Target, a four-helix bundle protein from bacteria: MQNNNSKEKIELKRRAYIYALDIINFIDSLDRKDFSIEIISKQLLRSATSIGANIIEAQAGSTKKDFTNFFSYALKSANESKFWLGLLRDSHKADGNKANQLLQETKELSNILGSSILTLKGKRKF
Starting design, a nanobody: QVQLQESGGGLVQAGGSLRLSCAASEHTSSINIGGWFRQAPGKEREFVAAIRKLDGGTYYADSVKGRFTISRDNAKRTQYLQMSSLKPEDTAVYYCAARPLRIMSRNPEDYDYWGQGTQVTVSS

Predicted starting complex, target first:
Amino acid sequence: MQNNNSKEKIELKRRAYIYALDIINFIDSLDRKDFSIEIISKQLLRSATSIGANIIEAQAGSTKKDFTNFFSYALKSANESKFWLGLLRDSHKADGNKANQLLQETKELSNILGSSILTLKGKRKF
Amino acid sequence: QVQLQESGGGLVQAGGSLRLSCAASEHTSSINIGGWFRQAPGKEREFVAAIRKLDGGTYYADSVKGRFTISRDNAKRTQYLQMSSLKPEDTAVYYCAARPLRIMSRNPEDYDYWGQGTQVTVSS
């Protein structure tokens, strides 16, 4: 029988990778001549791609403490990405429908990360 | 603009098989998921199946899992829904759909491009 934690880690990494590709396409669709778009999109790109990057770092055979720290960095990056996406949507500088779909996926990623961190810290059972 | 054209609908006996096809008018980077939805009389349009272009990942509604297979032929710009072990409750208008995001969605409002629909009728 496969370990549910191993399956969840593979699915989470793949999901974060797919999300990052859609973030790249979303940013590429924005008007880079707009000063606010230029600045906010750089921050969004950094924070959104950091979600997947930190999930990969957690899997590098580190201790439980290191694993938890990388997941915490990924969660922080997800929460930051929600803020940048919200600004682009609410300032009407991005397609609201696409921004909302990315926001929903960011929320789902952050929920998975938050639940995993609580489990790793012993506040929830496996 | 991408246009989708369904074909392959018709009348079939319960237990039978049918293959639906959906051809796209052009290749675009704006199509990353192809899907099938269906709508029976008096019901809301419901998700049936989807396939992601990037990795070939497939997704199915629980009601069709194991009986329907979605596939894609990139060279022909065509996606297929192979329906087997058909039941009268599969009777519906089937719609081909496509969306630009790679993130999966079962919500028809998240799909940007739609075909005209093709009737599938399964007689008991």
């Amino acid at each position: 029988m496969q370990n549910n934690n191993s399956k969840e880690k593979i699915e989470l990494k793949r999901r974060a990778y797919i999300y990052a590709l859609d973030i790249i396409n979303f940013i590429d669709s924005l008007d880079r001549k707009d000063f606010s778009i230029e600045i906010i999109s750089k921050q969004l790109l950094r924070s959104a791609t950091s979600i997947g990057a930190n999930i990969i770092e957690a899997q590098a055979g580190s201790t439980k403490k290191d694993f938890t720290n990388f997941f915490s960095y990924a969660l922080k990056s997800a929460n930051e990405s929600k803020f940048w996406l919200g600004l682009l949507r609410d300032s009407h500088k991005a397609d609201g429908n696409k921004a909302n779909q990315l926001l929903q996926e960011t929320k789902e990623l952050s929920n998975i990360l938050g639940s995993s961190i609580l489990t790793l810290k012993g506040k929830r059972k496996f | 603009q991408v246009q989708l054209q369904e074909s392959g609908g018709g009348l079939v006996q319960a237990g039978g098989s049918l293959r639906l096809s959906c051809a796209a008018s052009e290749h675009t980077s704006s199509i990353n998921i192809g899907g099938w939805f269906r709508q029976a009389p008096g019901k809301e349009r419901e998700f049936v199946a989807a396939i992601r272009k990037l990795d070939g990942g497939t997704y199915y509604a629980d009601s069709v899992k194991g009986r329907f297979t979605i596939s894609r032929d990139n060279a022909k710009r065509t996606q297929y829904l192979q329906m087997s072990s058909l039941k009268p409750e599969d009777t519906a208008v089937y719609y081909c759909a496509a969306r630009p995001l790679r993130i999966m969605s079962r919500n028809p409002e998240d799909y940007d491009y739609w075909g005209q629909g093709t009737q599938v009728t399964v007689s008991s």
Every structure and every binding effect described here is a computer prediction, not a laboratory measurement, and residues are numbered sequentially along each chain as shown.

The first mutant has alanine in place of Gly57, valine in place of Arg102 and tryptophan in place of Tyr111, and it is expected to be a much weaker binder than the starting design. Gly57 sits in the second binding loop (CDR2) and Tyr111 in the third (CDR3), and neither holds a steady contact with the target. Arg102, also in CDR3, does a lot: it lies against target Leu21 and Asp22, forms a salt bridge with Asp22, and its backbone hydrogen-bonds to the same residue. The model cannot place the mutant with confidence, so no new contacts can be read. Valine is smaller and uncharged, so it probably covers less of this surface and cannot form the salt bridge, though the three swaps are not separated. The starting design remains the best design so far.

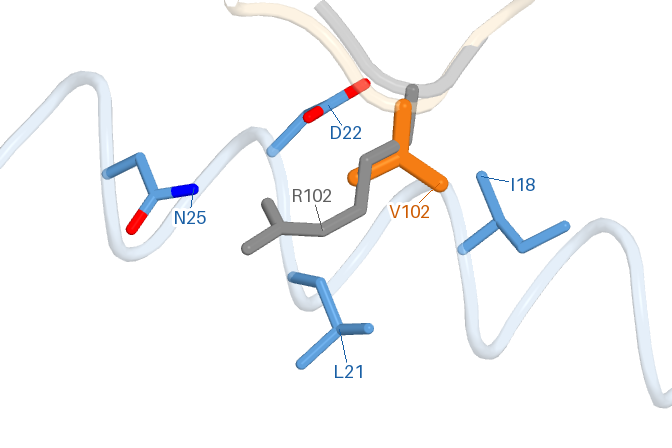
Valine in place of Arg102, with the old side chain in gray, the new one in orange and target residues Ile18, Leu21, Asp22 and Asn25 in blue. In every panel, a dashed line is a polar contact in that particular model; the discussion ignores those that don't recur across predictions.

Next come aspartate in place of Arg52, asparagine in place of Leu101 and glutamate in place of Ile103. This mutant is predicted to bind far more weakly, so none of its swaps is kept. In the best design so far, Arg52 of CDR2 rests on target Ile18, while Leu101 of CDR3 covers target Asp22 and Gln101. Ile103, two positions along, touches target Tyr19, Asp22 and Glu105, and its backbone hydrogen-bonds to Asp22. Again the mutant has no reliable predicted placement. A likely problem is charge: glutamate at 103 brings a negative group towards two acidic target residues, Asp22 and Glu105.

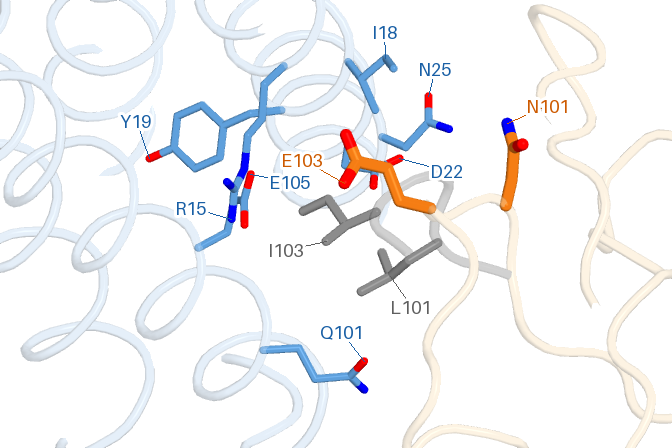
Glutamate in place of Ile103 and asparagine in place of Leu101, laid onto the earlier design's pose, with target residues Arg15, Ile18, Tyr19, Asp22, Asn25, Gln101 and Glu105.

Another mutant carries glutamate in place of Pro100, phenylalanine in place of Leu101 and tryptophan in place of Ile103, all in CDR3. It is predicted to impair binding, and the best design so far is unchanged. On paper it gains contacts. Pro100 only grazes target Lys98, whereas Glu100 forms a salt bridge with it, and binder Asp112 picks up a second one. Phe101 keeps Asp22 and Gln101 and adds Lys98 and Leu102. Trp103, however, gives up Tyr19 and the backbone hydrogen bond to Asp22 while reaching Gln101 and Leu102, and the whole binder shifts. Perhaps tryptophan is too bulky for the original placement, but the contacts alone do not settle it.

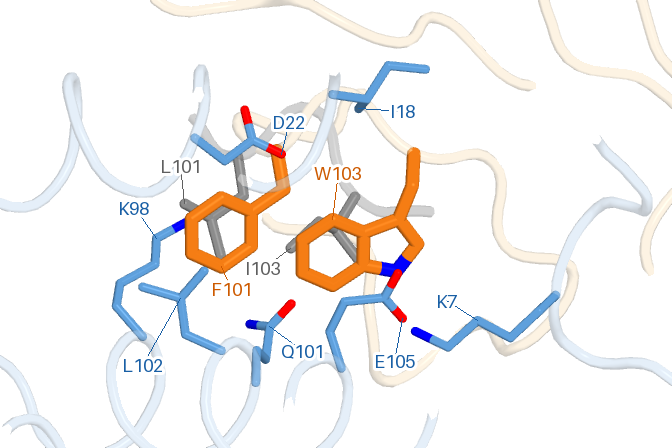
Tryptophan in place of Ile103 and phenylalanine in place of Leu101, with target residues Lys7, Ile18, Asp22, Lys98, Gln101, Leu102 and Glu105.

With alanine in place of Ile33 and valine in place of Arg102, the mutant is expected to be a much weaker binder, and the best design so far stands. Ile33 lies in the first loop (CDR1) and has no steady contact with the target, so its direct contribution looks small. Arg102 still holds Asp22 by salt bridge and backbone hydrogen bond and lies against Leu21. No trustworthy placement emerges for the mutant. Valine at 102 has now appeared in two mutants with large predicted losses, which casts suspicion on it, but it has not been tested alone.

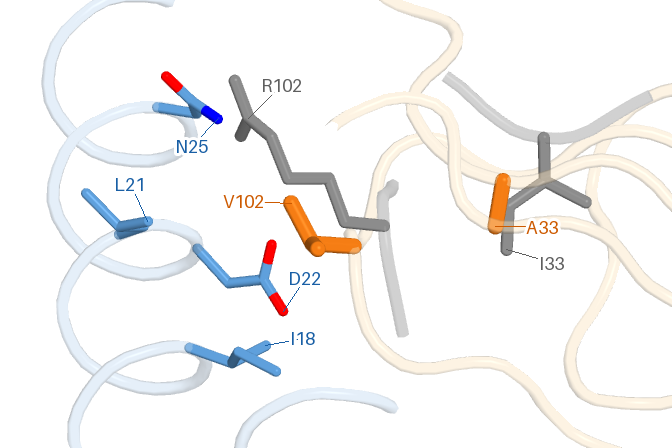
Valine in place of Arg102 and alanine in place of Ile33, with target residues Ile18, Leu21, Asp22 and Asn25.

Glycine in place of Asp55, phenylalanine in place of Leu101 and glutamate in place of Arg102 make a mutant that is predicted to bind far more weakly, and it is set aside. Asp55, in CDR2, forms a salt bridge with target Arg14; glycine has no side chain with which to replace it. Arg102 pairs with target Asp22, and glutamate there puts a negative charge where a positive one was. That like-charge clash is a plausible cause of the loss, but the model gives no dependable placement, and the share of each swap is unknown.

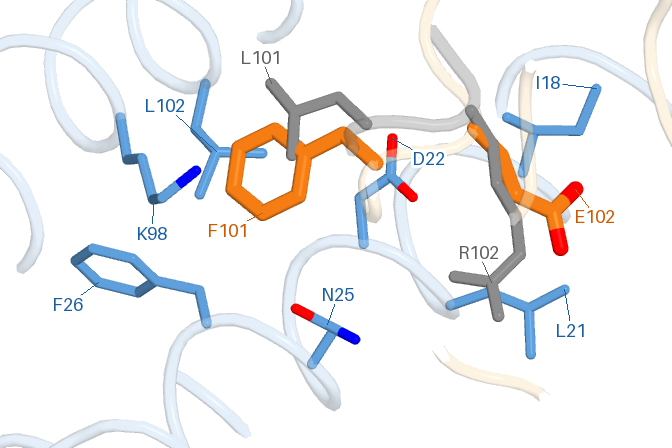
Phenylalanine in place of Leu101 and glutamate in place of Arg102, with target residues Ile18, Leu21, Asp22, Asn25, Phe26, Lys98 and Leu102.

The next mutant has phenylalanine in place of Ile103, lysine in place of Asn107 and phenylalanine in place of Asp110. It is predicted to improve binding and becomes the best design so far, with all three CDR3 swaps carried forward. Phe103 keeps the backbone hydrogen bond to Asp22 and the contact with Glu105, but trades side-chain packing against Tyr19 and Asp22 for Gln101 and Leu102. Phe110 covers both Gln101 and Gln104, where Asp110 covered only Gln101. Lys107 brushes Gln104, which Asn107 did not steadily reach. The larger, apolar phenylalanines may simply cover more of the helix surface, though the three swaps share the credit.

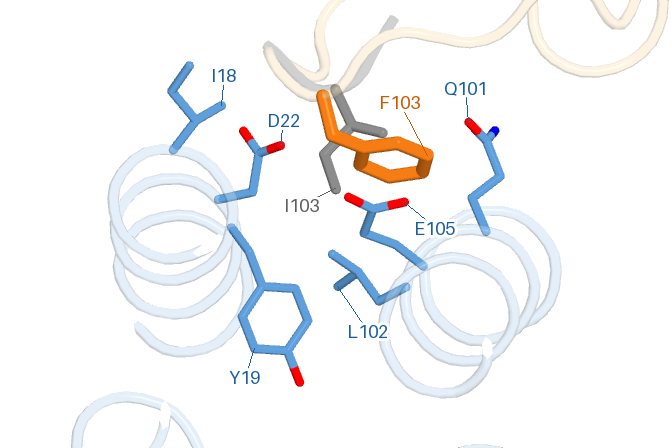
Phenylalanine in place of Ile103, with target residues Ile18, Tyr19, Asp22, Gln101, Leu102 and Glu105.

Alanine in place of Gly57 and methionine in place of Leu101 come next. Together they are predicted to be helpful, and both are carried into the new best design so far. Position 57 has no steady target contact before or after. At 101, leucine touches Asp22 and Gln101; methionine keeps both and adds Lys98 and Leu102. Methionine's longer, flexible side chain probably accounts for the extra reach. The visible gain is therefore at 101, although a quiet effect of Ala57 cannot be excluded.

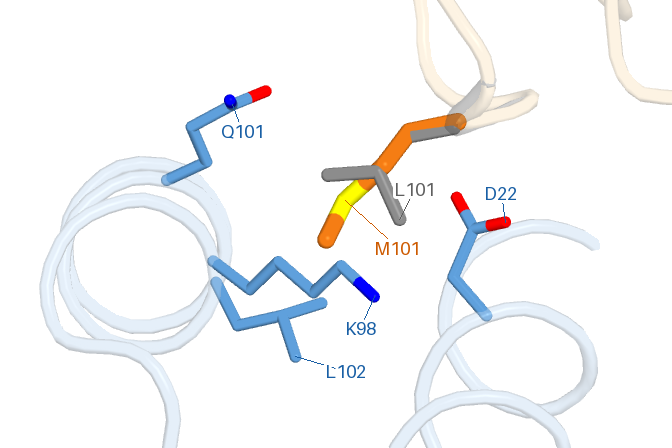
Methionine in place of Leu101, with target residues Asp22, Lys98, Gln101 and Leu102.

A mutant with leucine in place of Met101, valine in place of Arg102 and isoleucine in place of Phe103 is expected to be a much weaker binder, so the best design so far keeps its place. Leu101 and Ile103 are the residues of the starting design, and returning to them risks the contacts that Met101 makes with Lys98 and Leu102 and that Phe103 makes with Gln101 and Leu102. Val102 again replaces the arginine that lies against Leu21 and pairs with Asp22. The mutant's placement is too uncertain to read. Valine's smaller size remains a reasonable suspect, still without an isolated test.

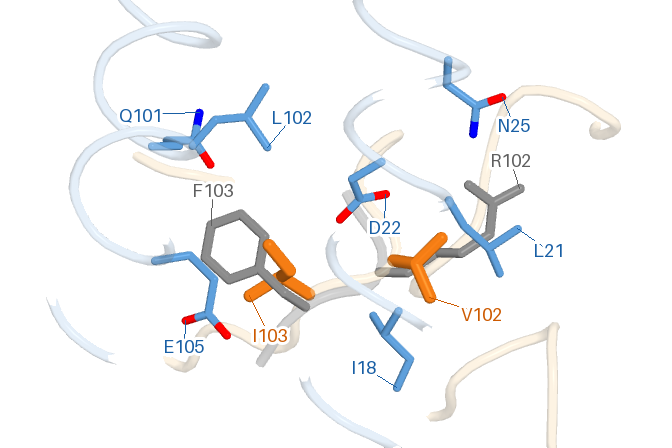
Isoleucine in place of Phe103 and valine in place of Arg102, with target residues Ile18, Leu21, Asp22, Asn25, Gln101, Leu102 and Glu105.

Histidine in place of Arg102 and tyrosine in place of Phe103 give a mutant that is predicted to bind far more weakly, and neither swap is retained. Here the contacts can be read. His102 keeps the backbone hydrogen bond to Asp22 and adds one from its side chain, but loses the salt bridge and the contact with Leu21. Tyr103 also keeps its backbone bond to Asp22, and its side chain gains a hydrogen bond to the backbone of Gln101, yet it no longer touches Leu102. Less apolar contact may be part of the cause, but so much is preserved that the size of the predicted loss is not really explained.

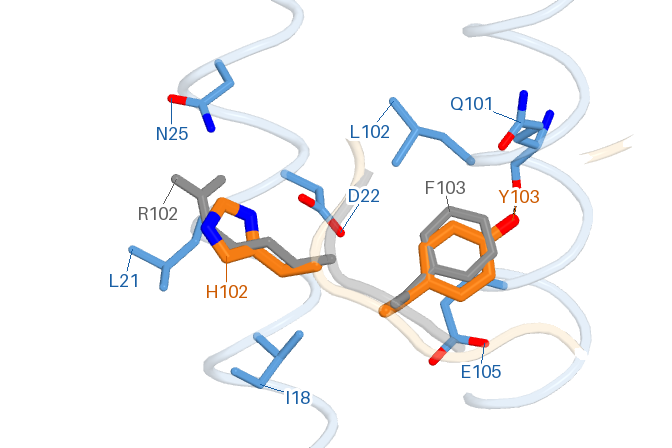
Tyrosine in place of Phe103 and histidine in place of Arg102, with target residues Ile18, Leu21, Asp22, Asn25, Gln101, Leu102 and Glu105.

Proline in place of Arg99 and leucine in place of Phe103 produce a mutant that is expected to be a much weaker binder; the best design so far is not replaced. Arg99, near the start of CDR3, hydrogen-bonds to target Gln101. Phe103 lies over Gln101, Leu102 and Glu105. The model offers no secure placement for the mutant. Proline's side chain cannot hydrogen-bond to Gln101, which is one likely loss, while leucine is smaller than phenylalanine and not aromatic. The two effects cannot be told apart here.

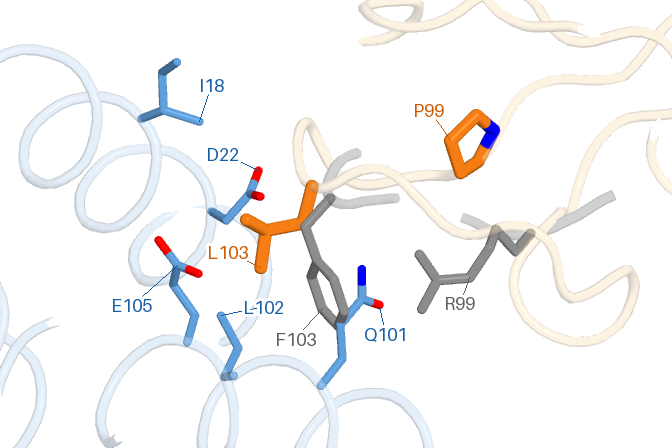
Leucine in place of Phe103 and proline in place of Arg99, with target residues Ile18, Asp22, Gln101, Leu102 and Glu105.

Tyrosine in place of Arg99 and histidine in place of Phe103 are together predicted to be very harmful, and the mutant is dropped. The same two positions are involved: Arg99 with its hydrogen bond to Gln101, and Phe103 with its contacts to Gln101, Leu102 and Glu105. Once more the placement is unreliable, so what the new residues touch is unknown. Histidine is more polar than phenylalanine and probably suits the contact with Leu102 less well, but the swap at 99 may matter just as much.

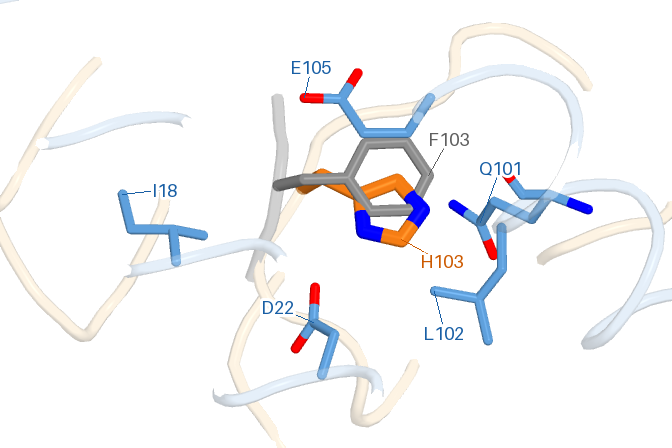
Histidine in place of Phe103, with target residues Ile18, Asp22, Gln101, Leu102 and Glu105.

Tyrosine in place of Phe103 returns, this time with glutamine in place of Glu109. The mutant is predicted to bind far more weakly, leaving the best design so far as it was. Glu109, late in CDR3, only skims target Asn97, and Gln109 does the same. Tyr103 keeps the backbone hydrogen bond to Asp22 and gains one from its side chain to the backbone of Gln101, but loses Leu102. With so little visible change at 109, attention falls on 103, where tyrosine's added hydroxyl makes the side chain more polar. The extra hydrogen bond evidently does not rescue the prediction.

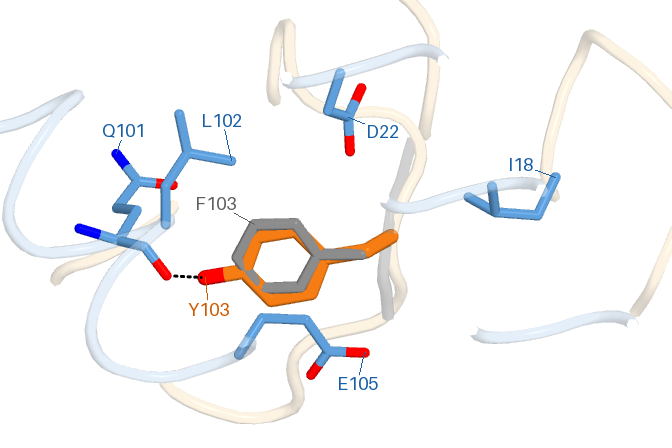
Tyrosine in place of Phe103, with target residues Ile18, Asp22, Gln101, Leu102 and Glu105.

Alanine in place of Met101, methionine in place of Arg102 and tyrosine in place of Phe103 change three neighbours at once. The mutant is expected to be a much weaker binder, and the best design so far holds. Met101 spans Asp22, Lys98, Gln101 and Leu102, and alanine is too small to cover the same area, a probable contributor to the loss. Met102 cannot form the salt bridge that Arg102 makes with Asp22, and Tyr103 has already featured in two weaker mutants. No confident placement is available to divide the blame.

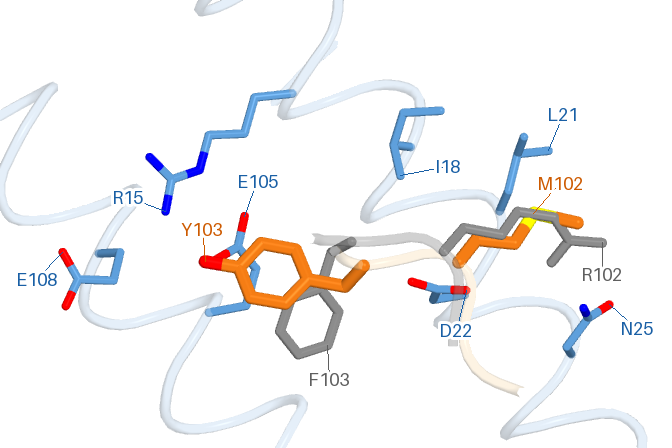
Tyrosine in place of Phe103 and methionine in place of Arg102, laid onto the earlier design's pose, with target residues Arg15, Ile18, Leu21, Asp22, Asn25, Glu105 and Glu108.

Leucine in place of Pro100, leucine in place of Arg102 and threonine in place of Arg106 form the next mutant. It is predicted to bind more tightly and becomes the best design so far, with all three swaps carried forward. Positions 100 and 106 show no steady target contact before or after. Leu102 gives up the salt bridge with Asp22 but keeps its backbone hydrogen bond there and still lies against Leu21 and Asp22. An apolar side chain suits Leu21, so the salt bridge appears dispensable. Why the prediction improves, rather than merely holding level, is not visible in the contacts.

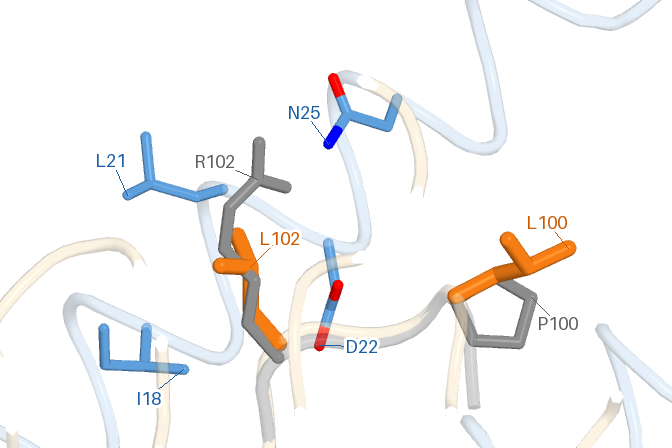
Leucine in place of Arg102 and leucine in place of Pro100, with target residues Ile18, Leu21, Asp22 and Asn25.

Phenylalanine in place of Met101 and arginine in place of Phe103 yield a mutant that is predicted to impair binding, so Met101 and Phe103 stay. Phe101 keeps all of methionine's contacts and adds Asn25 and Phe26. Arg103 keeps the backbone bond to Asp22 and forms a salt bridge with Glu105, but leaves Gln101 and Leu102 and sits close to target Arg15, another positive charge. Binder Asp112 gains a salt bridge with Lys98, while Arg52 loses Ile18, Leu102 loses its packing against Asp22 and Phe110 loses Gln104. Repulsion between the arginines may contribute, alongside these scattered losses.

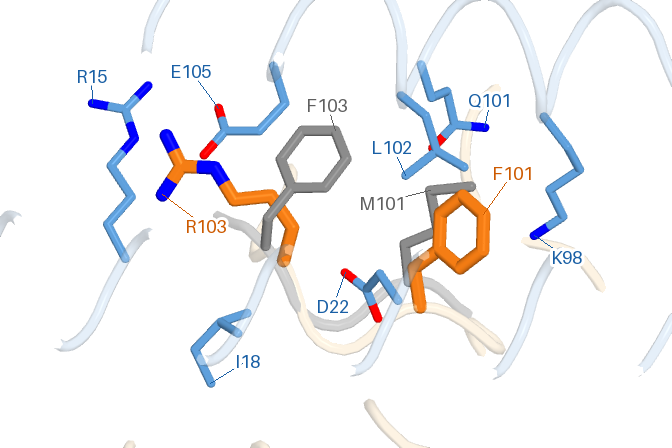
Phenylalanine in place of Met101 and arginine in place of Phe103, with target residues Arg15, Ile18, Asp22, Lys98, Gln101, Leu102 and Glu105.

A mutant with arginine in place of Leu54, methionine in place of Leu102 and leucine in place of Phe110 is expected to be a much weaker binder, and it is not adopted. Leu54, in CDR2, lightly touches Arg14, Ile18 and Leu21. Arg54 instead forms salt bridges with Glu105 and Glu108 and hydrogen-bonds to the backbone of Gln101, though it also lies near Arg15. Met102 keeps its backbone bond to Asp22 but loses Leu21, and Leu110 has no steady contact where Phe110 covered Gln101 and Gln104. The binder now sits differently on the target, so the new salt bridges come with a different interface, and the contacts do not show which swap is responsible.

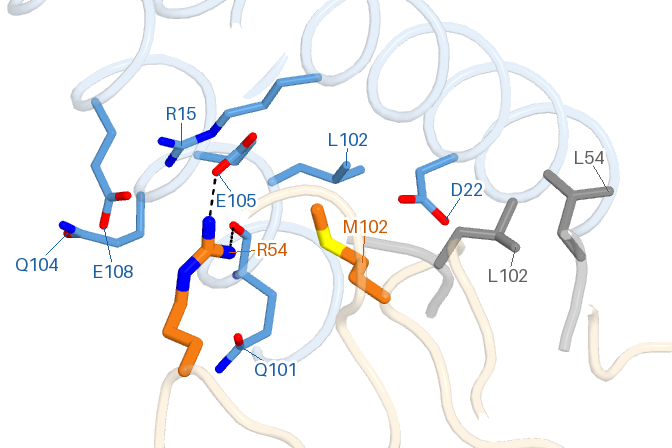
Methionine in place of Leu102 and arginine in place of Leu54, with target residues Arg15, Asp22, Gln101, Leu102, Gln104, Glu105 and Glu108.

Phenylalanine in place of Leu54, methionine in place of Phe103 and methionine in place of Phe110 are together predicted to be very harmful, and the best design so far remains. Phe54 settles against Ile18, a firmer contact than leucine's. Met103 keeps the backbone hydrogen bond to Asp22 and touches Asp22 and Glu105, but gives up Gln101 and Leu102. Met110 keeps Gln101 and loses Gln104, and the unchanged Met101 loses Lys98. Losing two aromatic rings may reduce the coverage of this helix, though the swap at 54 is not cleared.

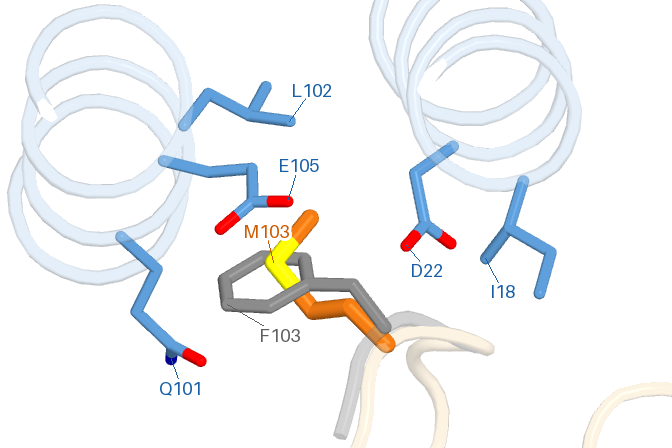
Methionine in place of Phe103, with target residues Ile18, Asp22, Gln101, Leu102 and Glu105.

Lysine in place of Arg99, isoleucine in place of Phe103 and aspartate in place of Phe110 make a mutant that is predicted to bind more weakly, and its swaps are not kept. Lys99, also positively charged, preserves the hydrogen bond to Gln101. Ile103 regains Tyr19 and packing against Asp22 and keeps its backbone bond, but loses Gln101. Asp110 still touches Gln101 but not Gln104. Positions 103 and 110 are back to their starting residues, and the smaller side chains probably cover less of the target, in line with the earlier predicted gain from the two phenylalanines.

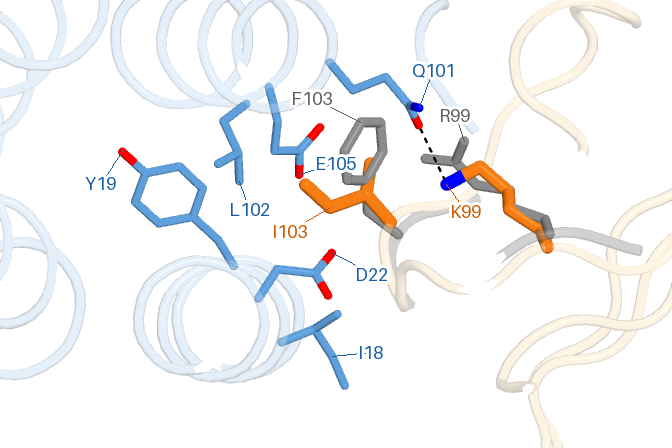
Isoleucine in place of Phe103 and lysine in place of Arg99, with target residues Ile18, Tyr19, Asp22, Gln101, Leu102 and Glu105.

The overall best is therefore the mutant that brought in Leu100, Leu102 and Thr106, on top of Ala57, Met101, Phe103, Lys107 and Phe110. It is expected to be a far stronger binder than the starting design.

Best design overall: QVQLQESGGGLVQAGGSLRLSCAASEHTSSINIGGWFRQAPGKEREFVAAIRKLDGATYYADSVKGRFTISRDNAKRTQYLQMSSLKPEDTAVYYCAARLMLFMSTKPEFYDYWGQGTQVTVSS

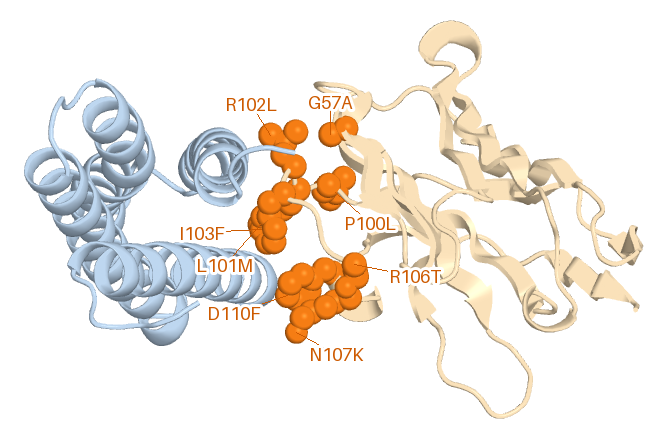
The whole complex, with the target in pale blue, the binder in pale orange and the side chains that differ from the starting design as orange spheres.

The predictions favor a mostly apolar CDR3 laid across target Asp22, Lys98, Gln101, Leu102, Gln104 and Glu105. Position 103 matters most clearly. Phenylalanine is favored there, and every mutant that replaces it is predicted to be weaker, including one whose only other swap, at 109, leaves its contact unchanged. Tyrosine's extra hydrogen bond is no compensation.

At 101, a long, flexible methionine is favored. Phenylalanine touches at least as much but appears only in weaker mutants, always with other swaps. At 102, leucine or arginine serves, each lying against Leu21 and Asp22, so the salt bridge is not essential. Valine, glutamate, histidine and methionine there all belong to much weaker mutants, though none is tested alone. At 110, phenylalanine reaches both Gln101 and Gln104, and leucine, methionine and aspartate reach less.

Around this core, a positive side chain at 99 can hydrogen-bond to Gln101, and Lys107 hydrogen-bonds to Gln104 in the best design. In CDR2, Asp55 pairs with Arg14, Arg52 rests on Ile18, and Leu54 is best left alone on present evidence, though each of these was changed only alongside other residues.

What to avoid follows from the same chemistry: negative side chains facing Asp22 and Glu105, small or polar replacements at 101 and 103, and swaps that win new salt bridges by moving the whole binder. More contacts do not guarantee a better prediction; keeping the placement that already works appears to count for more.